Designing a minibinder against a COQ10 START domain protein

The surface covered by the binder, on the coenzyme Q-binding protein COQ10 START domain-containing protein, is a largely hydrophobic patch assembled from a helix, a strand region and neighboring loops, with a few charged side chains among them.

Target sequence: MECSVVVHALLPGADAQRTFDRLADFGAYPEFTDAVRTVAVTTLSPTQVESAWEVNFRKGILVWTERDDIDPVARRIDFAQTKGDFSVFTGSWLVVEEDDVVRVEFASRFDLGIASLASLIDPVACAALRDAVGDILRGLFGADIEIDAVEAAPVAV

Starting binder sequence: EEEEEERERLRSRLKREFEREFEEIAEEFKREFEEVKARGDEEEIEELVEEGFDRFLFAMWDYLAKLRRADQ

This is the structural model for those sequences.
């Protein structure tokens, strides 16, 4: 069962490049949010890292490693799991400056490998990831930021 | 060679056991949902769905732990 998740955070008065630099500093995440237990970052090239994550999720822990392609000019990070607890995990971060508001976008597709019970459980799984992303963003950028989270629909069937 | 074949058989058995447990949880959840739905209490439905998801996650965490031990 695969989900599509999109989360937006609005940061009025923020600096776009500073926002991106903070977002891309994965190793600092455990300092700012209880959702992230550990992150280990290995530099592969000037624009690619491998990051290994342990994240609290419901009553358990998700553990995975991903490849991250980081573009500080476009203020975009593209990621895909290379191994770990997900069946599918891929997505992107994007930081956009609109007038005097900075918007952080998270967009992903994920699958925990739980077979679809049909429509009853899939929304709960998708919402749990959405909520975890929201918690991370509030930890990084402030508890009071405006978050416009779109719950994932299960990807087409 | 022979050890790797045994590991593969173990992994396959663990996967089949997980799939059976998953299907059992699914059947139980569907029965409970029909009963709760008939009562029409939205809060009770939400609680059941949240509990159902947690049951599937627990089965998945248990399966992953068994796989990690099998690879030792």
């Amino acid at each position: 069962m695969e989900c599509s998740v999109v989360v937006h955070a609005l940061l009025p008065g923020a600096d776009a490049q500073r926002t991106f630099d903070r977002l891309a500093d994965f190793g600092a995440y455990p300092e700012f949010t209880d959702a992230v237990r550990t992150v280990a970052v290995t530099t592969l090239s000037p624009t690619q890292v491998e990051s290994a994550w342990e994240v609290n999720f419901r009553k358990g822990i998700l553990v995975w490693t991903e490849r991250d392609d980081i573009d500080p000019v476009a203020r975009r990070i593209d990621f895909a799991q290379t191994k770990g607890d997900f069946s599918v995990f891929t997505g992107s971060w994007l930081v956009v400056e609109e007038d005097d508001v900075v918007r952080v976008e998270f967009a992903s597709r994920f699958d925990l490998g739980i077979a679809s019970l049909a429509s009853l459980i899939d929304p709960v799984a998708c919402a749990a990831l959405r909520d975890a992303v929201g918690d991370i963003l509030r930890g990084l950028f402030g508890a009071d930021i405006e978050i416009d989270a779109v719950e994932a629909a299960p990807v087409a069937v | 060679e022979e050890e790797e074949e045994e590991r593969e058989r173990l992994r396959s058995r663990l996967k089949r056991e997980f799939e059976r447990e998953f299907e059992e949880i699914a059947e139980e959840f569907k029965r409970e949902f029909e009963e709760v739905k008939a009562r029409g209490d939205e809060e009770e439905i939400e609680e059941l769905v949240e509990e159902g998801f947690d049951r599937f996650l627990f089965a998945m965490w248990d399966y992953l732990a068994k796989l990690r031990r099998a690879d030792q």

On the target, the helix supplies Leu120, Ile121, Val124, Ala125 and Ala128, and the strands supply Phe57 and Gly60 through Val63. The loops add Arg58, Lys59, Asp85, Leu112 through Ala115, Leu117 and Ala118.

Every structure and effect on binding here came from a prediction model, so these are presumably sensible estimates and were never measured. The binder had 72 residues and two helices. A script chose the mutations, and each step was built on and compared with the best design so far, called the reference. The first reference was the starting design, which the model could not place reliably on the target.

1. W61M replaced a bulky tryptophan in the binder's second helix with a slimmer, flexible methionine. With the starting position uncertain, Trp61 had no known partners. The mutation was predicted to diminish binding and was dropped. The variant could not be placed reliably either, so no contact explained the loss.

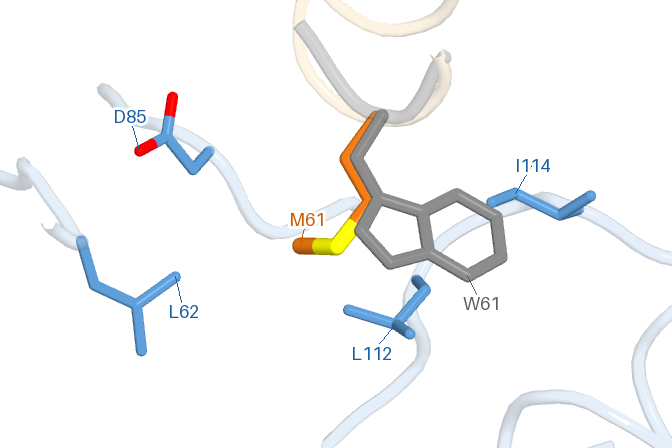
W61M near target Leu62, Asp85, Leu112 and Ile114, with the old binder overlaid on the new pose, the old side chain in gray, the new one in orange and target residues in blue. In every panel, a dashed line is a polar contact in that particular model; a bond that most other predictions lack is treated as absent in the text.

2. F29M removed an aromatic ring from the first helix, and E50S removed a negative charge from the second. Neither original residue had assignable contacts. The pair was inferior by the score and was set aside. The binding mode stayed uncertain, and the two effects could not be separated.

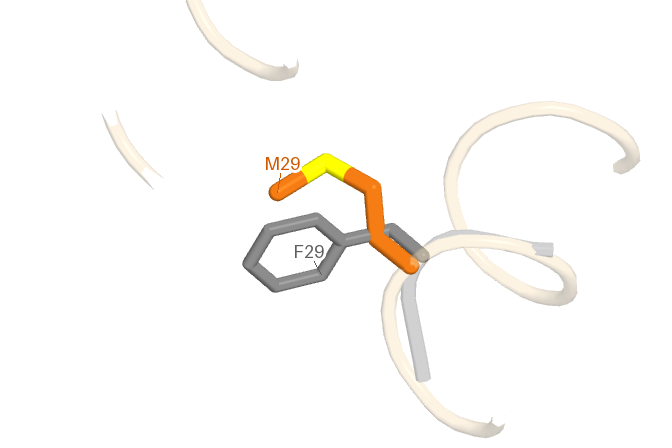
F29M, with the old binder overlaid on the new pose and no target residue near enough to draw.

3. F22Y added a hydroxyl to a first-helix ring whose target neighbors were unknown. Predicted binding was essentially unchanged, and the reference kept Phe22. This conservative swap left the binder's placement as unclear as before.

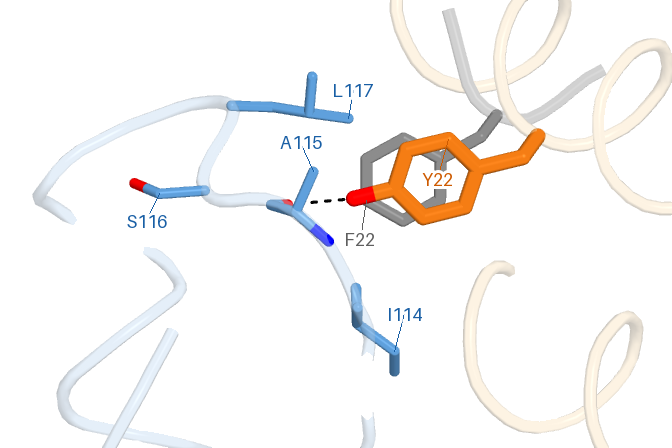
F22Y beside target Ile114, Ala115, Ser116 and Leu117.

4. F33N put a small amide in place of a ring in the first helix, while R68D reversed a charge in the second. What Phe33 and Arg68 touched was unresolved. The combination was expected to hurt, and both were restored. No dependable interface emerged to show which mutation mattered.

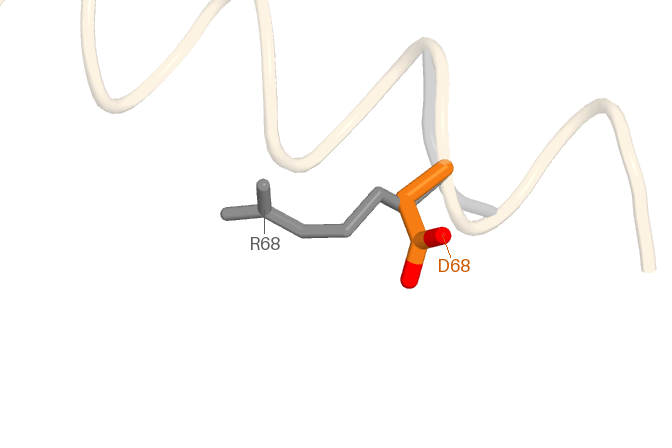
R68D, with the old binder overlaid on the new pose and no target residue within drawing range.

5. D54E lengthened an acidic side chain in the second helix by one carbon. Asp54 had no established partner at this point. Despite the conserved charge, the mutation was predicted to destabilize the complex and was rejected. The model, still unsure of the arrangement, offered no structural reason.

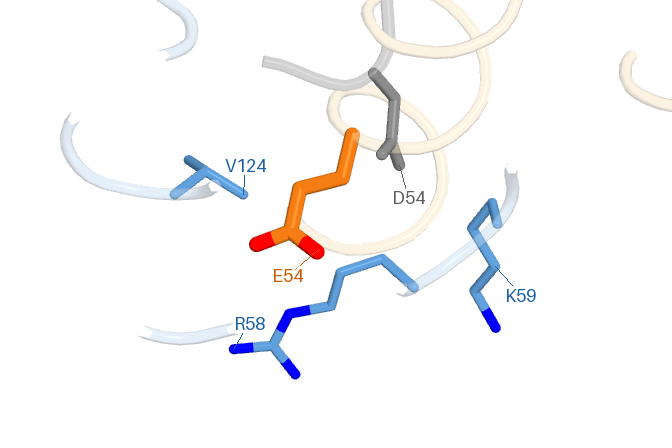
D54E with target Arg58, Lys59 and Val124.

6. F29D exchanged the first-helix phenylalanine, its contacts still undefined, for a short acid. Predicted binding was reduced, so Phe29 stayed. This variant also lacked a trustworthy placement. Aspartate offers little nonpolar surface and is a poor helix former, and either property may have contributed.

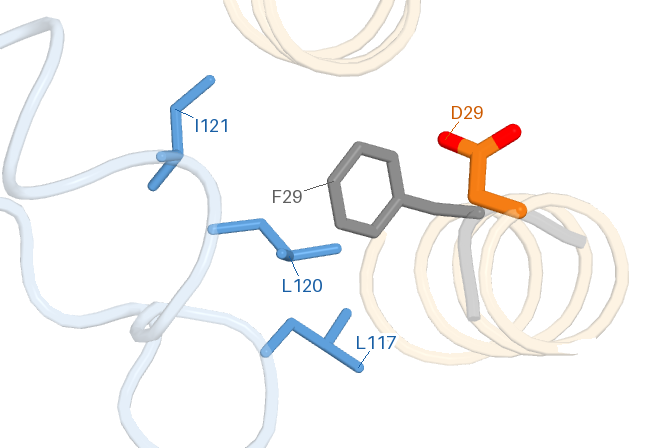
F29D near target Leu117, Leu120 and Ile121.

7. A26Q introduced a longer, polar side chain into the first helix, where Ala26 had no identifiable partner. The variant was about level with the reference by the score and was not adopted. Glutamine suits helices well, but it did not settle where the binder sat.

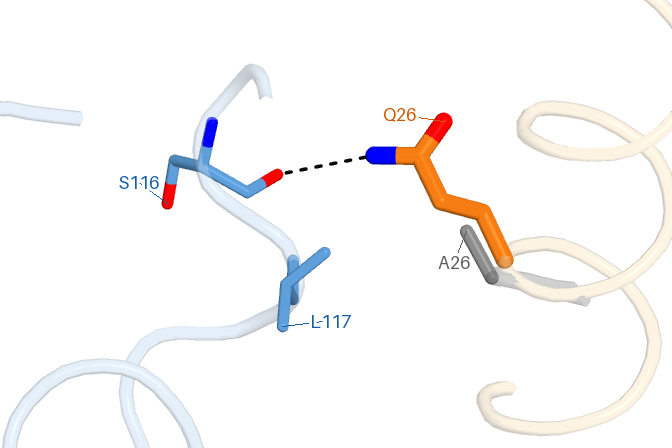
A26Q next to target Ser116 and Leu117.

8. A26F and D54W placed a large aromatic side chain on each helix, at positions whose contacts remained unknown. Together they were predicted to diminish binding, and the reference stood. The extra hydrophobic bulk produced no convincing interface, and neither mutation could be singled out.

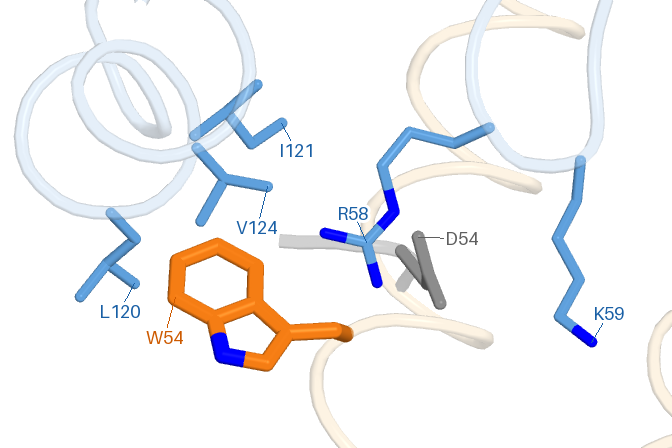
D54W among target Arg58, Lys59, Leu120, Ile121 and Val124.

9. E50K turned a negative charge in the second helix positive. No partner could be assigned to Glu50. The reversal was expected to hurt and was discarded. Both steps that removed this glutamate had now lost ground, hinting that the acid was useful, although the uncertain structure could not show why.

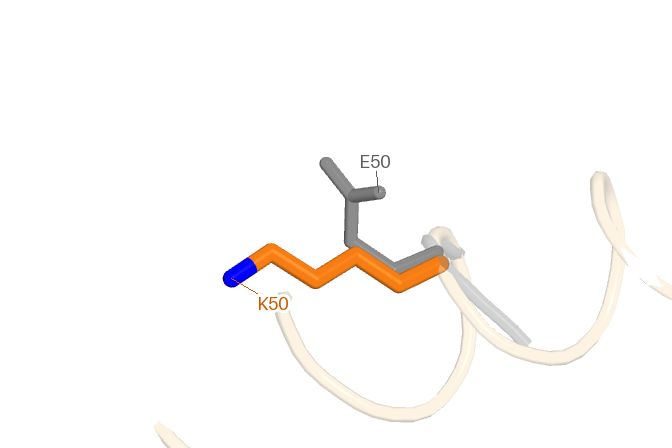
E50K, with the old binder overlaid on the new pose and no target residue close enough to show.

10. F53N and M60P replaced two hydrophobic residues of the second helix, neither with known contacts. This variant was inferior by the score and went no further. Its placement was again unreliable. Proline disrupts helical hydrogen bonding, which was one plausible cause, but the lost ring could also have mattered.

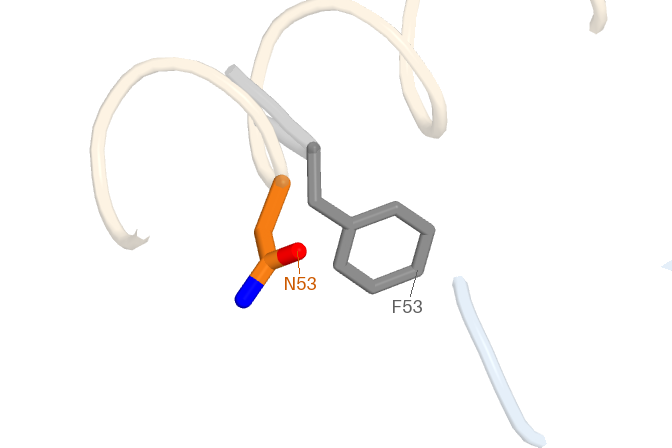
F53N, with the old binder overlaid on the new pose and no target residue in range.

11. L14F enlarged a leucine in the first helix, and L64N made one in the second helix polar. Neither leucine had defined target contacts. The pair was predicted to stabilize the complex and became the new reference. The binder now had a credible position, in which its Asn64 lay against target Asp85 and hydrogen bonded to it, while Phe14 made no lasting contact with the target. An amide is a more natural neighbor for a carboxylate than leucine is, so it may have helped fix the orientation. However, Phe14 could have acted within the binder, and neither mutation was tried alone.

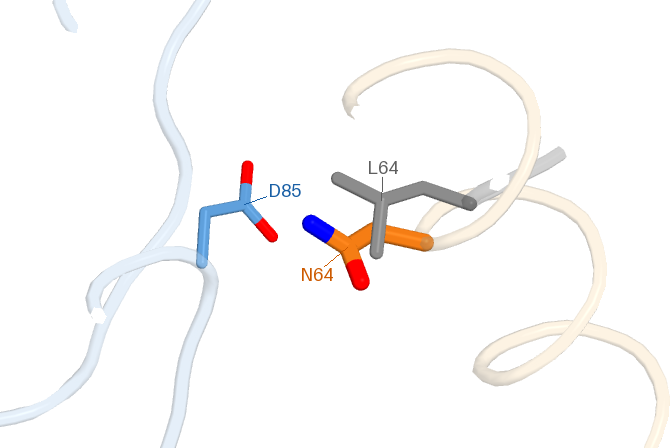
L64N beside target Asp85.

12. F29E and D54Y altered one residue on each helix. Binder Phe29 had rested on target Leu117 and Leu120, and binder Asp54 had lain against target Arg58 in a salt bridge. Predicted binding was sharply reduced, and both mutations were dropped. The model could no longer place the binder with confidence. Putting a charge against two leucines and removing the arginine's acidic partner were both likely to be costly, though their shares were unknown.

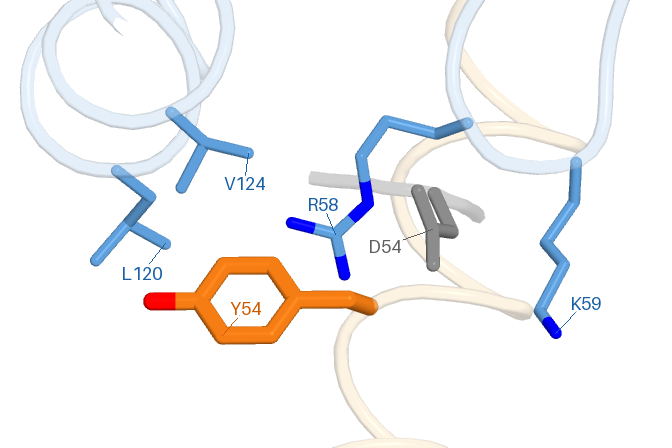
D54Y with target Arg58, Lys59, Leu120 and Val124.

13. K30L made a first-helix position hydrophobic where the lysine had leaned on target Leu117. Predicted binding stayed about the same, and Lys30 was retained. Leucine touched the same target residue. Presumably the carbon chain of lysine already provided the nonpolar contact available there.

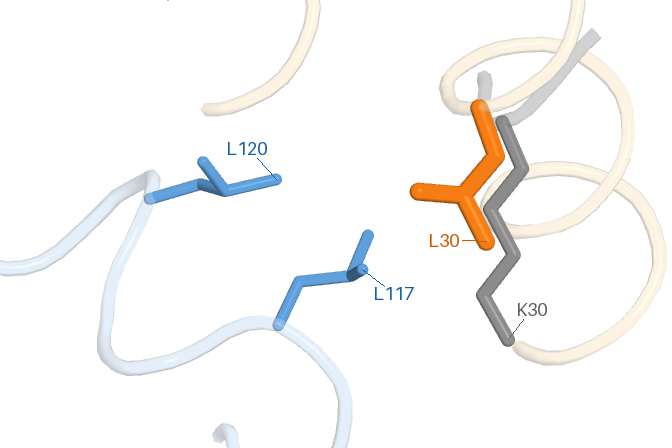
K30L near target Leu117 and Leu120.

14. W61L shrank the second-helix tryptophan, which had packed against target Ile61 and hydrogen bonded to its backbone. The mutation was predicted to boost binding greatly and was carried forward. Binder Leu61 gave up that bond and nestled against target Gly60, Leu62 and Asp85, while binder Glu50 gained a salt bridge to target Arg58. A compact, branched side chain may have let the whole helix seat better. Being smaller and nonpolar was perhaps not enough, since methionine had lost ground in step 1, albeit in the starting design.

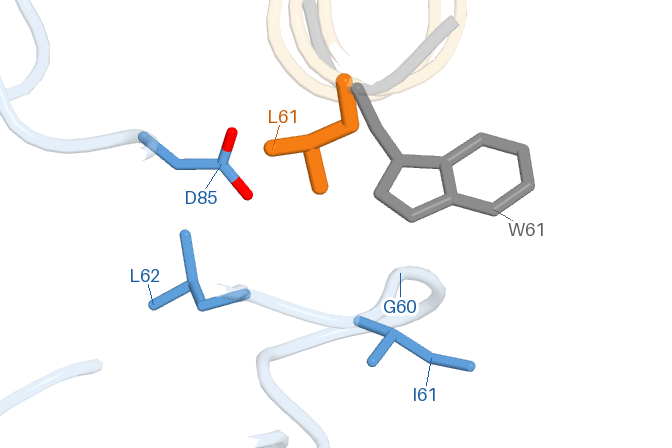
W61L against target Gly60, Ile61, Leu62 and Asp85.

15. A26S added a hydroxyl to a first-helix alanine that had only grazed target Ser116 and Leu117. L61H put a polar ring in place of the leucine contacting target Gly60, Leu62 and Asp85. The pair was expected to hurt badly, and the reference was kept. Ser26 packed against target Leu117, and His61 hydrogen bonded to target Asp85 and the backbone of target Ile61. Binder Glu50 gained packing on target Arg58 and binder Phe53 on target Ile114, but binder Leu57 lost its contact with Arg58. As with tryptophan, hydrogen bonding from position 61 seemed a poor substitute for leucine's fit, although the serine complicated that reading.

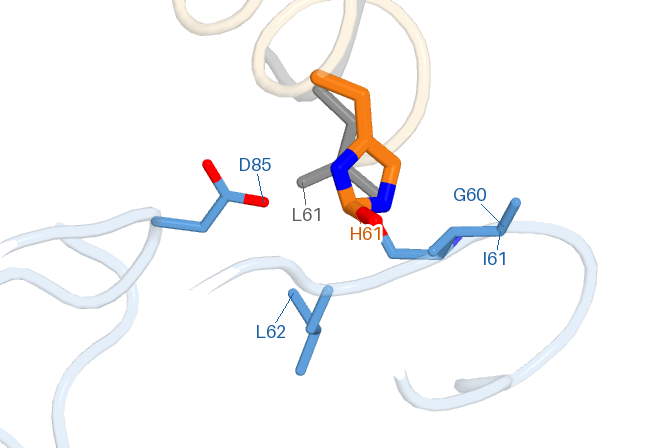
L61H with target Gly60, Ile61, Leu62 and Asp85.

16. A26S was next paired with M60Q in the second helix. Ala26 had been just within reach of target Ser116 and Leu117, and Met60 had packed against target Leu112. Predicted binding was improved, and both mutations entered the reference. Ser26 again met target Leu117, and Gln60 lay on target Ile114. Binder Phe29 moved from target Leu117 and Leu120 to Ile121, binder Val49 picked up Leu120, and binder Phe56 let go of Ile114. The gain may have come from this repacking, and could not be credited to either mutation alone. Serine's presence here did suggest that histidine had been the main problem in step 15.

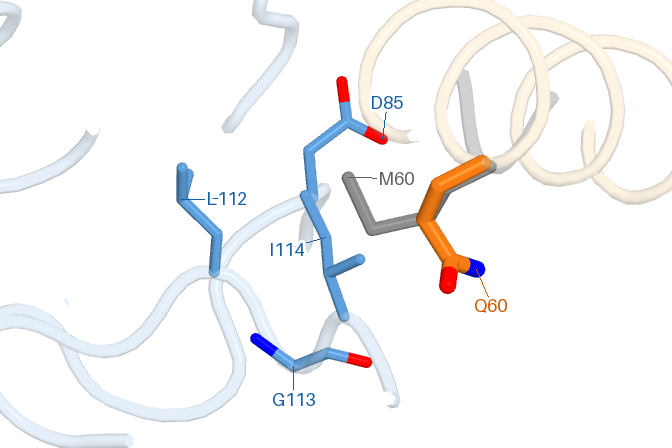
M60Q near target Asp85, Leu112, Gly113 and Ile114.

17. F53E substituted an acid for a second-helix ring surrounded by target Arg58, Leu112, Ile121, Val124 and Ala125. It was predicted to destabilize the complex severely and was rejected. The binder lost its well-defined position. Even with an arginine nearby, this mostly nonpolar pocket probably could not tolerate both the missing ring and a buried charge. The loss with F53N in step 10 was consistent with that, though confounded by proline.

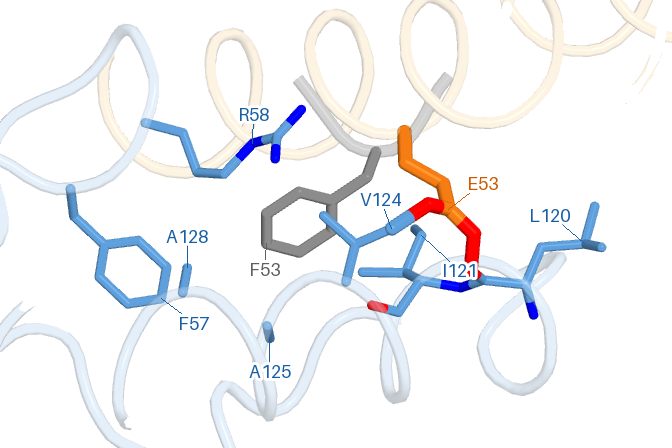
F53E among target Phe57, Arg58, Leu120, Ile121, Val124, Ala125 and Ala128.

18. F22Y was combined with L57H. In the first helix, Phe22 had contacted target Ile114 and Ala115, and in the second, Leu57 had contacted target Phe57, Arg58 and Ile114. The variant was far inferior by the score and was not kept. Tyr22 hydrogen bonded to the backbone of target Ala115 and touched Ser116, while His57 sat against target Phe57, Leu112 and Ile114. Binder Ser26 gained a hydrogen bond to Ser116, Phe29 traded Ile121 for Leu117, and Phe53 reached Ile114. Binder Val49 and Gln60 lost Leu120 and Ile114, respectively. A polar histidine among hydrophobic residues was the likelier cause, but tyrosine's neutral result in step 3 came from a poorly placed binder and did not clear it.

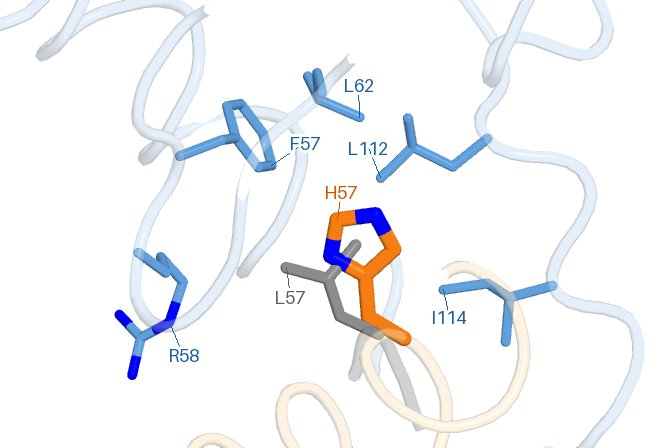
L57H with target Phe57, Arg58, Leu62, Leu112 and Ile114.

The best design overall was the one from step 16, carrying L14F, A26S, M60Q, W61L and L64N. It was far superior to the start by the score, and its interface was predicted with confidence.

Final binder sequence: EEEEEERERLRSRFKREFEREFEEISEEFKREFEEVKARGDEEEIEELVEEGFDRFLFAQLDYNAKLRRADQ

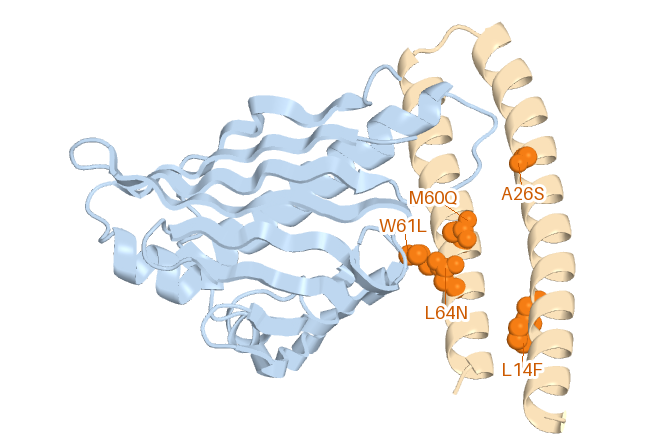
The whole final complex, with the target in pale blue, the binder in pale orange and side chains that differ from the start as orange spheres.

For this target, the predictions favored a hydrophobic center on the binder's second helix: an aromatic Phe53 against target Leu112, Ile121, Val124 and Ala125, Leu57 against target Phe57 and Ile114, and a compact Leu61 over target Gly60 and Leu62. Binder Phe22, Phe29, Phe33, Val49 and Phe56 extended that nonpolar cover across the target's loop and helix, with Ser26 and Gln60 accepted alongside.

Around that center, they favored partners for two target charges. Acidic binder residues Glu50 and Asp54 formed salt bridges with Arg58, while Asp85 received a hydrogen bond from binder Asn64 and a salt bridge from binder Arg68. They argued against acids at binder positions 29 and 53, a positive charge at 50 and tryptophan at 61. Less certainly, because the mutations came in pairs, they also disfavored histidine at 57 or 61, aromatics at 54 and proline at 60. New hydrogen bonds did not rescue designs that gave up well-fitting nonpolar side chains.